The target is a bacterial ASCH domain-containing protein.

Target sequence: MPVPEHIAPFWREFIATRTEDPTPRFLEAFFFDDNEPSANELAQLVLAGRKRATAGLLWSFQKAGALVPEPGNLSVVTNFARQPQCVIETTRVDIGPFEEVTAEFASVEGEGDGSLEYWRRAHTAYFGRECQRIGRTPDPRMPVVCERFEVIFRPAPGSDA

Starting minibinder sequence: MEEILQLSNEEFAERIKTLSREELKELLRFLRERMDIFAPNSRLYNRLKGRYVAVLKVMREQQ

This is the structural model for those sequences.
Amino acid sequence: MPVPEHIAPFWREFIATRTEDPTPRFLEAFFFDDNEPSANELAQLVLAGRKRATAGLLWSFQKAGALVPEPGNLSVVTNFARQPQCVIETTRVDIGPFEEVTAEFASVEGEGDGSLEYWRRAHTAYFGRECQRIGRTPDPRMPVVCERFEVIFRPAPGSDA
Amino acid sequence: MEEILQLSNEEFAERIKTLSREELKELLRFLRERMDIFAPNSRLYNRLKGRYVAVLKVMREQQ
Repeated sequence: MPVPEHIAPFWREFIATRTEDPTPRFLEAFFFDDNEPSANELAQLVLAGRKRATAGLLWSFQKAGALVPEPGNLSVVTNFARQPQCVIETTRVDIGPFEEVTAEFASVEGEGDGSLEYWRRAHTAYFGRECQRIGRTPDPRMPVVCERFEVIFRPAPGSDA
Repeated sequence: MEEILQLSNEEFAERIKTLSREELKELLRFLRERMDIFAPNSRLYNRLKGRYVAVLKVMREQQ
């Protein structure tokens, strides 16, 4: 798959930092959540080193026929306006029931106050919307894709100058 | 058609070059139907859109 055109200049900057072309490892460009304030805030948390994981609903991946990310995949995090912010590398993926997501994972995901209570509330809301779209009923055993990642590239401050 | 979607991005890009024009049209319809499930520009919508655009490119190159 070619890198999307709106990402391509950013991807070329990233390529310039590597000894080998990383493009075969490119998976996707995306923003978090489904609205502008959240997508922009979560991207900033990644850049700040606070957000180091993300959670998705396995049923949504299955409905789309989309591959679940694997360690070694590279993705571009964007803001809601689809402007690239950084490259992340997937380092670990665990799939398990919603009710079994740990406080440790919630802390690594780093949203809100980093607590499991916040995580459960936010993801109950988000996965509820996803379930509605895909024709499923939310359930404590619904399978969650817990993706851990590291930022491996961001542009230097003032690169637009 | 579901099996082709489980291919990696590289494998998918190579596989669609081997499909007939009729098969490519069927794949476009399949991808469009699944895109319409997800919120526009959401993560999985864009996963599917990327593949949709790749298929369109191959079809144009066959012209």

The structures here are computed rather than measured, so every effect on binding is a prediction.

Is N41→H, in a loop of the binder, predicted to be harmful or helpful to the complex with the target?

Result: Neither; roughly neutral. N41 rests against the target's F31, and histidine keeps that contact while also reaching the target's R82. The extra reach brings no clear benefit. An edit is carried forward only if it improves on the incumbent, the best design so far, so the starting sequence keeps that role.

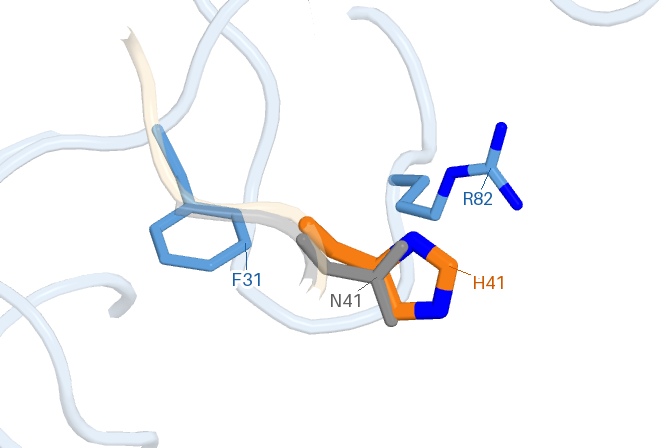
N41→H beside the target's F31 and R82, with the old side chain in gray, the new one in orange and target residues in blue. Dashes in these pictures mark polar contacts in a single prediction; some don't hold up in repeat predictions, and the text doesn't count them.

Compared with the incumbent, does the design with Q6→R in the binder's first helix have improved predicted binding?

Result: No, it is on a par. Q6 forms a hydrogen bond with the backbone of the target's G65, whereas arginine only grazes the target's G65 and L67. Losing the bond has no evident cost, which suggests that it contributes little.

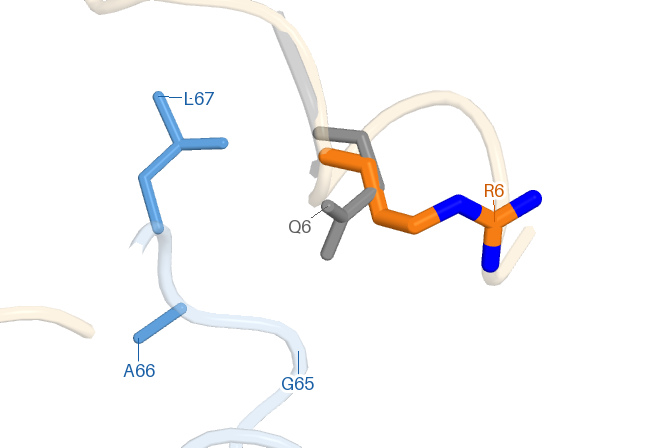
Q6→R with the target's G65, A66 and L67.

Is the binder expected to bind the target better with E10→A in its second helix?

Result: No, about the same. E10 makes only glancing contact with the target's M1 and P24, and alanine still brushes M1. Most of the side chain and all of its charge can go with little effect, as fits a position on the rim of the interface.

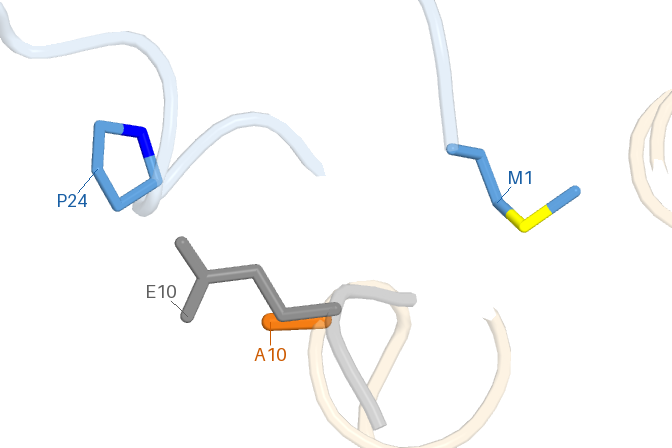
E10→A with the target's M1 and P24.

Is the modelled interaction with the target likely to be reinforced by I37→Q in the binder's third helix?

Result: No, likely undermined. I37 nestles against the target's K63, R133 and I134, while glutamine reaches only K63. Lysine and arginine have hydrocarbon stems beneath their charged tips, so together with I134 they can offer a fairly greasy surface. A branched, nonpolar side chain probably suits it better than a polar amide.

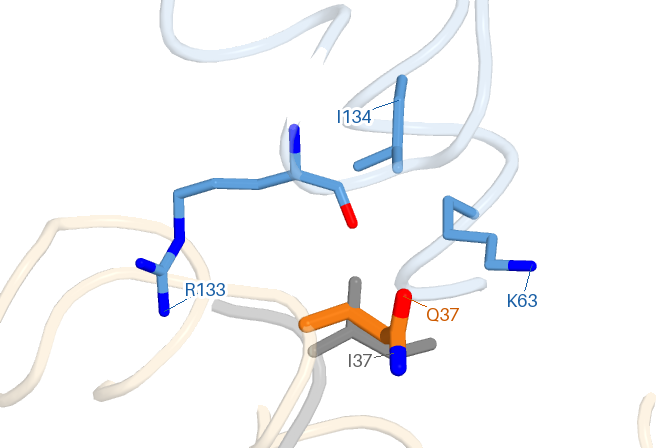
I37→Q with the target's K63, R133 and I134.

Is A54→P, in the binder's fourth helix, predicted to harm or help the complex?

Result: It helps, and this design becomes the incumbent. A54 has no lasting contact with the target, but the proline ring lies against the target's M1. That nonpolar contact may explain the gain. Proline also restricts the backbone and usually bends or breaks a helix, so a change in local shape could contribute too.

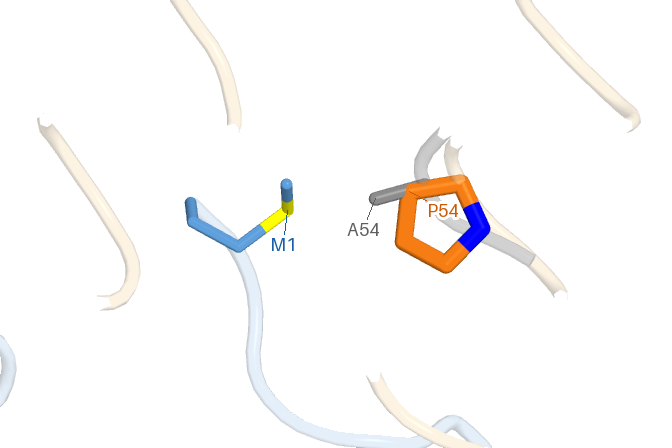
A54→P with the target's M1.

Against the incumbent, now carrying P54, does L48→F in the binder's fourth helix improve predicted binding?

Result: No, it declines sharply. Leucine and phenylalanine both sit against the target's A64, so the contacts alone do not explain the drop. One plausible reading is that this spot needs leucine's particular size and shape as well as its nonpolar character, and a broad, rigid ring fits poorly.

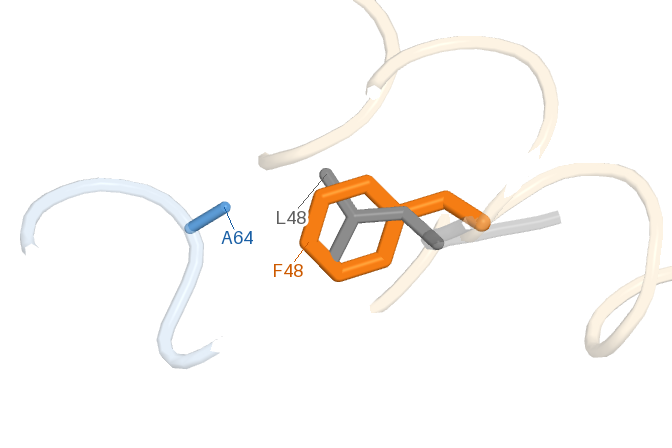
L48→F with the target's A64.

Does the binder bind better in the model with A39→E in the loop after its third helix?

Result: No, about the same. A39 just skims the target's R133, and glutamate forms a salt bridge with it, yet the design gains nothing clear. Charged groups give up favorable contact with water when they pair, which may cancel the benefit here. The incumbent keeps A39.

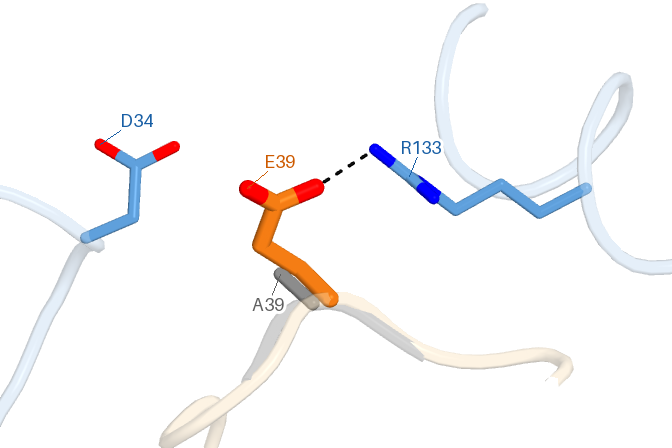
A39→E with the target's D34 and R133.

Is R47→A, in the binder's fourth helix, likely to reinforce the predicted interaction?

Result: No, it is likely to undermine it severely. R47 lies along the target's L27, E28 and A66, forms a salt bridge with E28 and donates a hydrogen bond to the backbone of the target's L67. Alanine retains only faint contact with E28 and A66. Stripping away the packing and the polar bonds together probably accounts for the size of the loss.

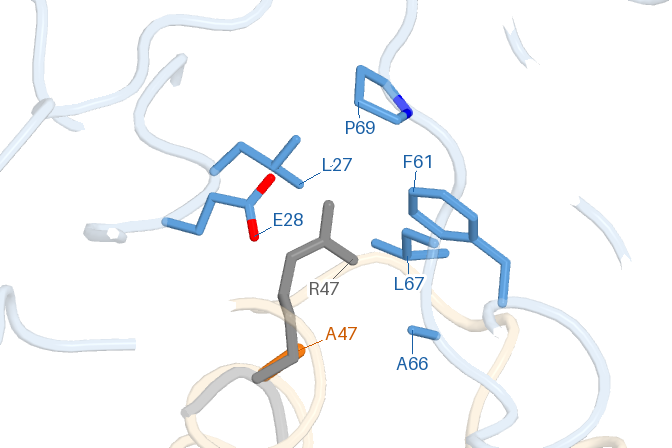
R47→A with the target's L27, E28, F61, A66, L67 and P69.

Is R47→L, at the same binder position, predicted to be harmful or helpful?

Result: Very harmful. Leucine fits against the target's L27, E28, F61 and A66, but cannot make the salt bridge to E28 or the hydrogen bond to L67.

Other contacts shift as well. The binder's N46 gains a hydrogen bond to the backbone of the target's A29, and the binder's P54 meets the target's P2. Meanwhile, the binder's N9 loses its bond to the target's L27 backbone, and the binder's F38 and L44 part from the target's K63 and A64, respectively. Nonpolar bulk seems a poor substitute for arginine's reach and charged tip.

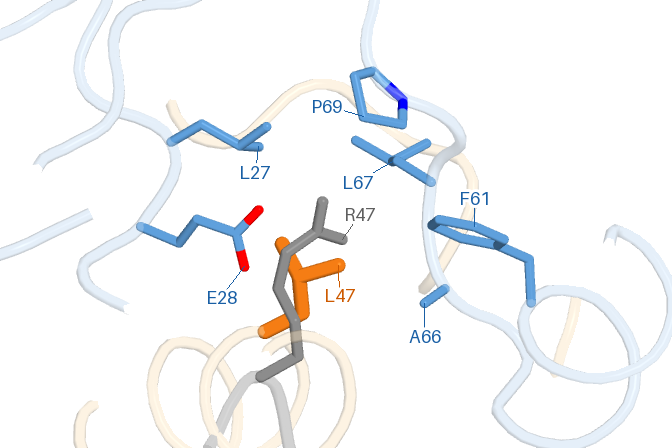
R47→L with the target's L27, E28, F61, A66, L67 and P69.

Compared with the incumbent, does the design with R34→Q in the binder's third helix have improved predicted binding?

Result: No, it declines. Both side chains form a hydrogen bond with the backbone of the target's K63, and glutamine also removes a positive charge from beside that lysine. Relieving such repulsion might be expected to help, so the contacts leave this loss unexplained.

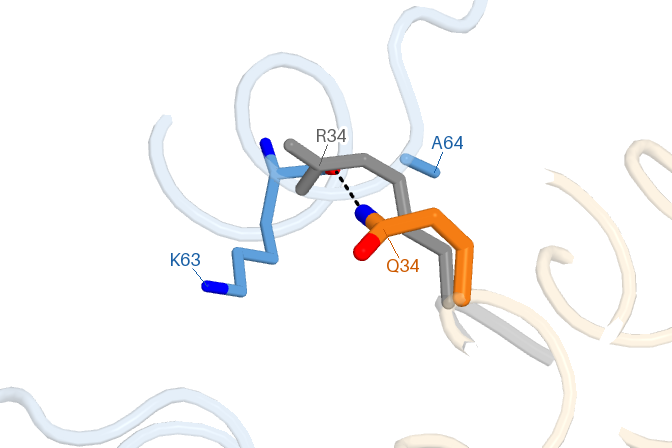
R34→Q with the target's K63 and A64.

Is the binder expected to bind better with R47→M in its fourth helix?

Result: No, worse, though the loss is smaller than with alanine or leucine. Methionine preserves arginine's packing against the target's L27, E28 and A66, but lacks the salt bridge and the bond to the target's L67 backbone. Its flexible, unbranched chain may mimic arginine's stem better than the other replacements do. The remaining shortfall suggests that the charged tip matters too.

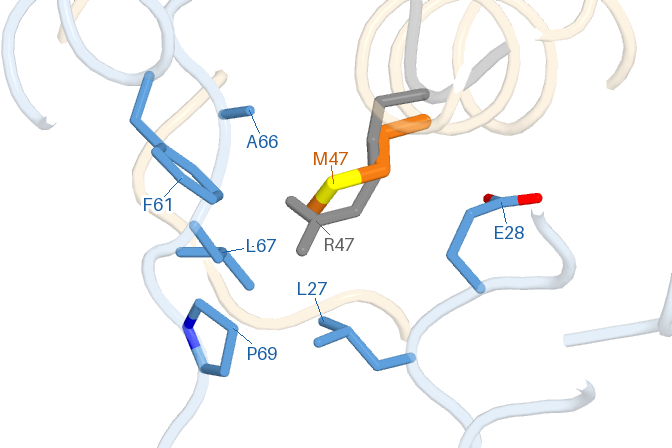
R47→M with the target's L27, E28, F61, A66, L67 and P69.

Is the modelled interaction likely to be strengthened by L48→E in the binder's fourth helix?

Result: No, likely weakened a great deal. Glutamate still touches the target's A64, as leucine does, but alanine's methyl group offers nothing to a negative charge. The probable cost is that a carboxylate is partly shielded from water, without a partner, where a nonpolar side chain fits well.

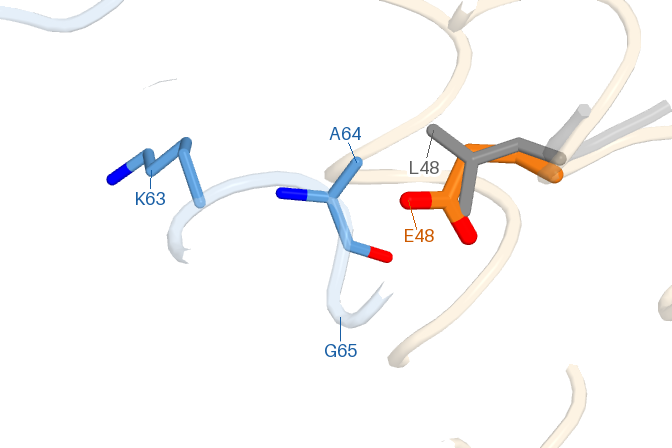
L48→E with the target's K63, A64 and G65.

Is R43→L, in the binder's fourth helix, predicted to be harmful or helpful to the complex?

Result: Very harmful. R43 rests on the target's E28 and F30 and forms salt bridges with the target's E28 and E147. Leucine keeps the packing but cannot pair with the acids, and the binder's N9 also loses its hydrogen bond to the target's L27 backbone. This acidic patch on the target's strands appears to need a positive partner.

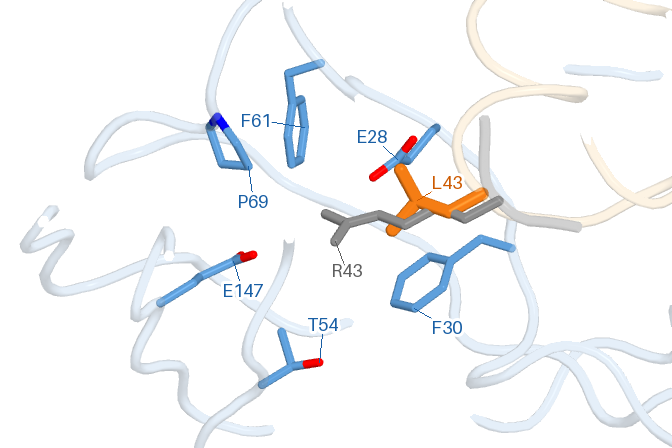
R43→L with the target's E28, F30, T54, F61, P69 and E147.

Set against the incumbent, does G50→L in the binder's fourth helix improve predicted binding?

Result: Yes, it improves, and the design with both L50 and P54 is the new incumbent. Glycine has no side chain and makes no consistent contact with the target, whereas leucine settles against the target's P4 and F26. Covering those nonpolar rings is the likely source of the gain. Leucine also favors a helix more than glycine does, which may steady this stretch of the binder.

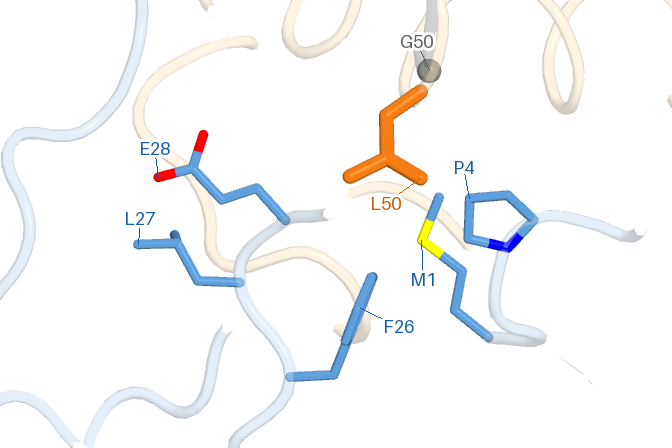
G50→L with the target's M1, P4, F26, L27 and E28.

Does the binder bind better in the model with E10→Q in its second helix?

Result: No, about the same. In the incumbent, E10 leans on the target's P24, and the similarly sized glutamine does likewise. Next door, the binder's N9 trades contact with the target's M1 for the target's P2. As with alanine at this position, removing the negative charge seems to matter little.

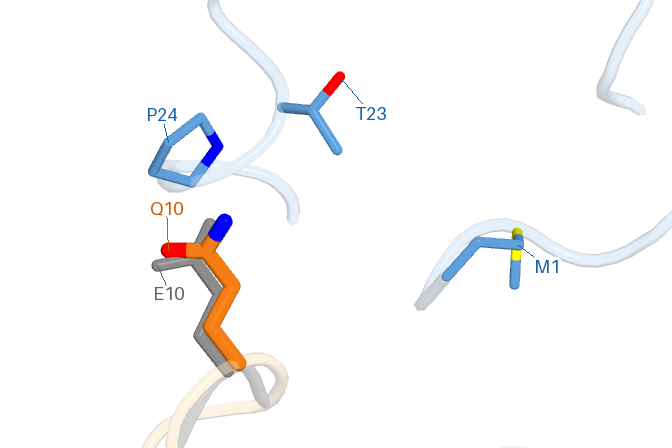
E10→Q with the target's M1, T23 and P24.

Is L48→K, in the binder's fourth helix, likely to reinforce the predicted interaction?

Result: No, it is likely to undermine it badly. Lysine keeps leucine's contact with the target's A64 and adds a hydrogen bond to that residue's backbone, while the binder's Q6 loses its bond to the target's G65. An aromatic ring, an acid and a base all fare much worse here, which points to a snug site suited to a medium-sized aliphatic side chain.

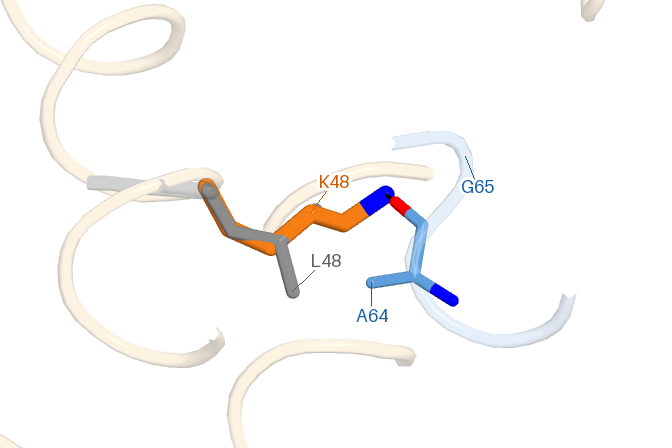
L48→K with the target's A64 and G65.

Is N9→L, in the binder's second helix, predicted to harm or help the complex?

Result: It harms it. N9 touches the target's M1 and forms hydrogen bonds with the backbone of the target's F26 and L27. Leucine lies against M1 and F26 but gives up those bonds. Elsewhere, the binder's L50 picks up the target's E28, and the binder's E10 slips off the target's P24. The target's backbone here probably favors a small polar partner over added nonpolar contact.

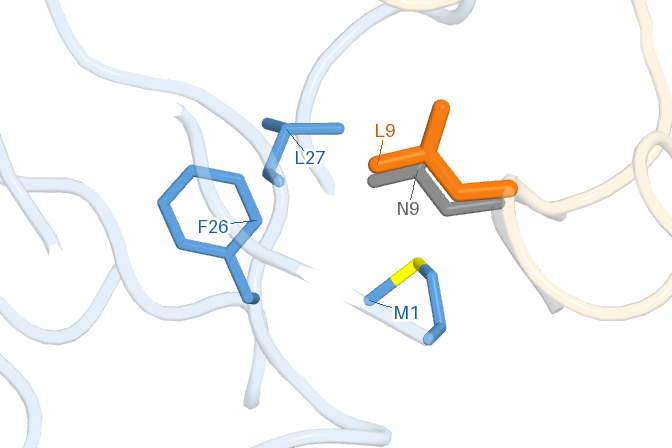
N9→L with the target's M1, F26 and L27.

Compared with the incumbent, does the design with L5→K in the binder's first helix have improved predicted binding?

Result: No, it is on a par. L5 sits against the target's G65, while lysine only brushes the target's G65 and L67. The binder's Q6 loses its hydrogen bond to G65, and the binder's I37 and R47 lose touch with the target's R133 and A66, respectively. These changes cost little overall, again suggesting that the first helix plays a minor part.

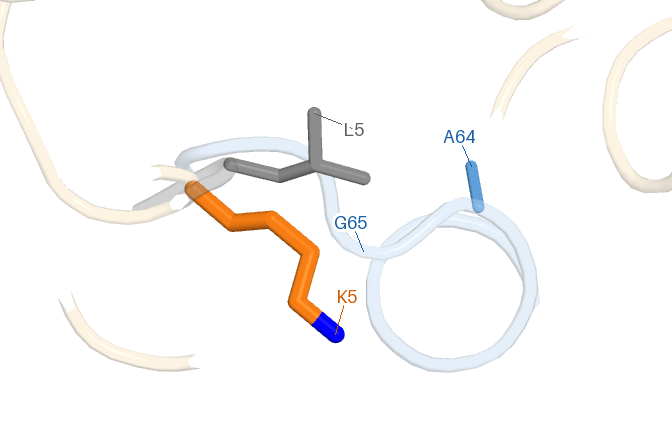
L5→K with the target's A64 and G65.

Is the binder expected to bind better with R51→M in its fourth helix?

Result: No, worse. R51 only grazes the target's L67, and methionine holds no contact with the target. The binder's I37 also loses its contact with the target's R133, but that happens with L5→K too, at no clear cost. The contacts therefore do not readily account for the decline.

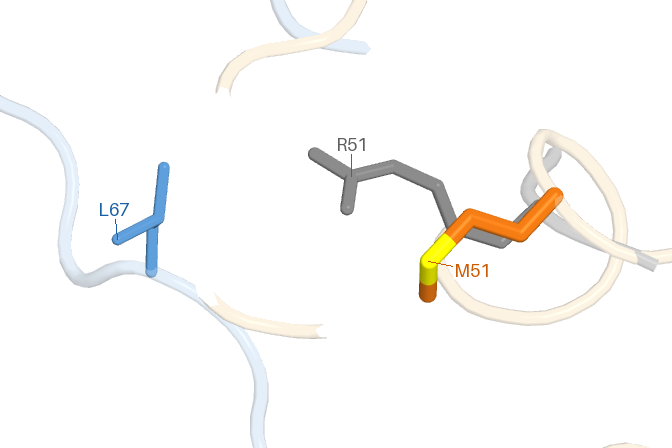
R51→M with the target's L67.

The best design overall carries G50→L + A54→P and is predicted to bind far better than the starting design, with a confidently modelled interface. L50 lies against the target's P4 and F26. P54 no longer shows a steady contact with the target's M1, so its benefit may come partly from backbone shape.

Final sequence: MEEILQLSNEEFAERIKTLSREELKELLRFLRERMDIFAPNSRLYNRLKLRYVPVLKVMREQQ

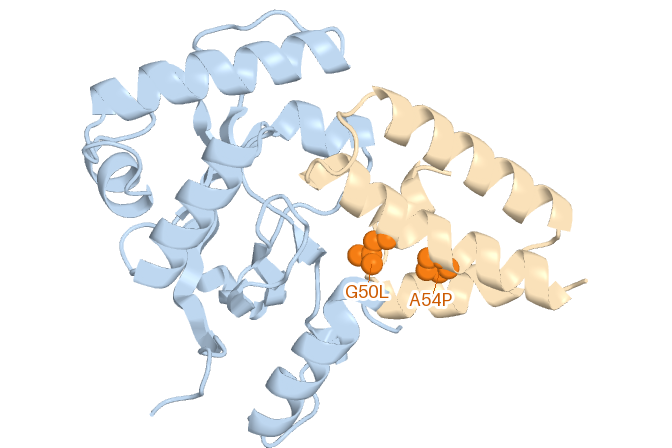
The whole final complex, with the target in pale blue, the binder in pale orange and the side chains that differ from the start as orange spheres.

What does this target want from a binder?

The predictions favor an interface built around the binder's fourth helix. It needs arginine at 43 to pair with the target's E28 and E147, and arginine at 47 to pair with E28 and reach the backbone of the target's L67. Leucine is favored at 48, against the target's A64, and at 50, over the target's P4 and F26, while proline does better than alanine at 54.

Beyond that helix, the predictions favor a nonpolar I37 beside the target's K63, R133 and I134, and a polar N9 bonded to the backbone of the target's F26 and L27. The binder's R34 and R51 are also worth keeping, although their contacts do not show why. Its F38 and L44 add nonpolar contact around the target's A64, but remain untested. Binder positions 5, 6, 10, 39 and 41 tolerate the edits tried without benefiting from them.

The changes to avoid, by these predictions, are nonpolar replacements for the binder's N9, R43 or R47, a polar side chain at 37, and a charge or an aromatic ring at 48.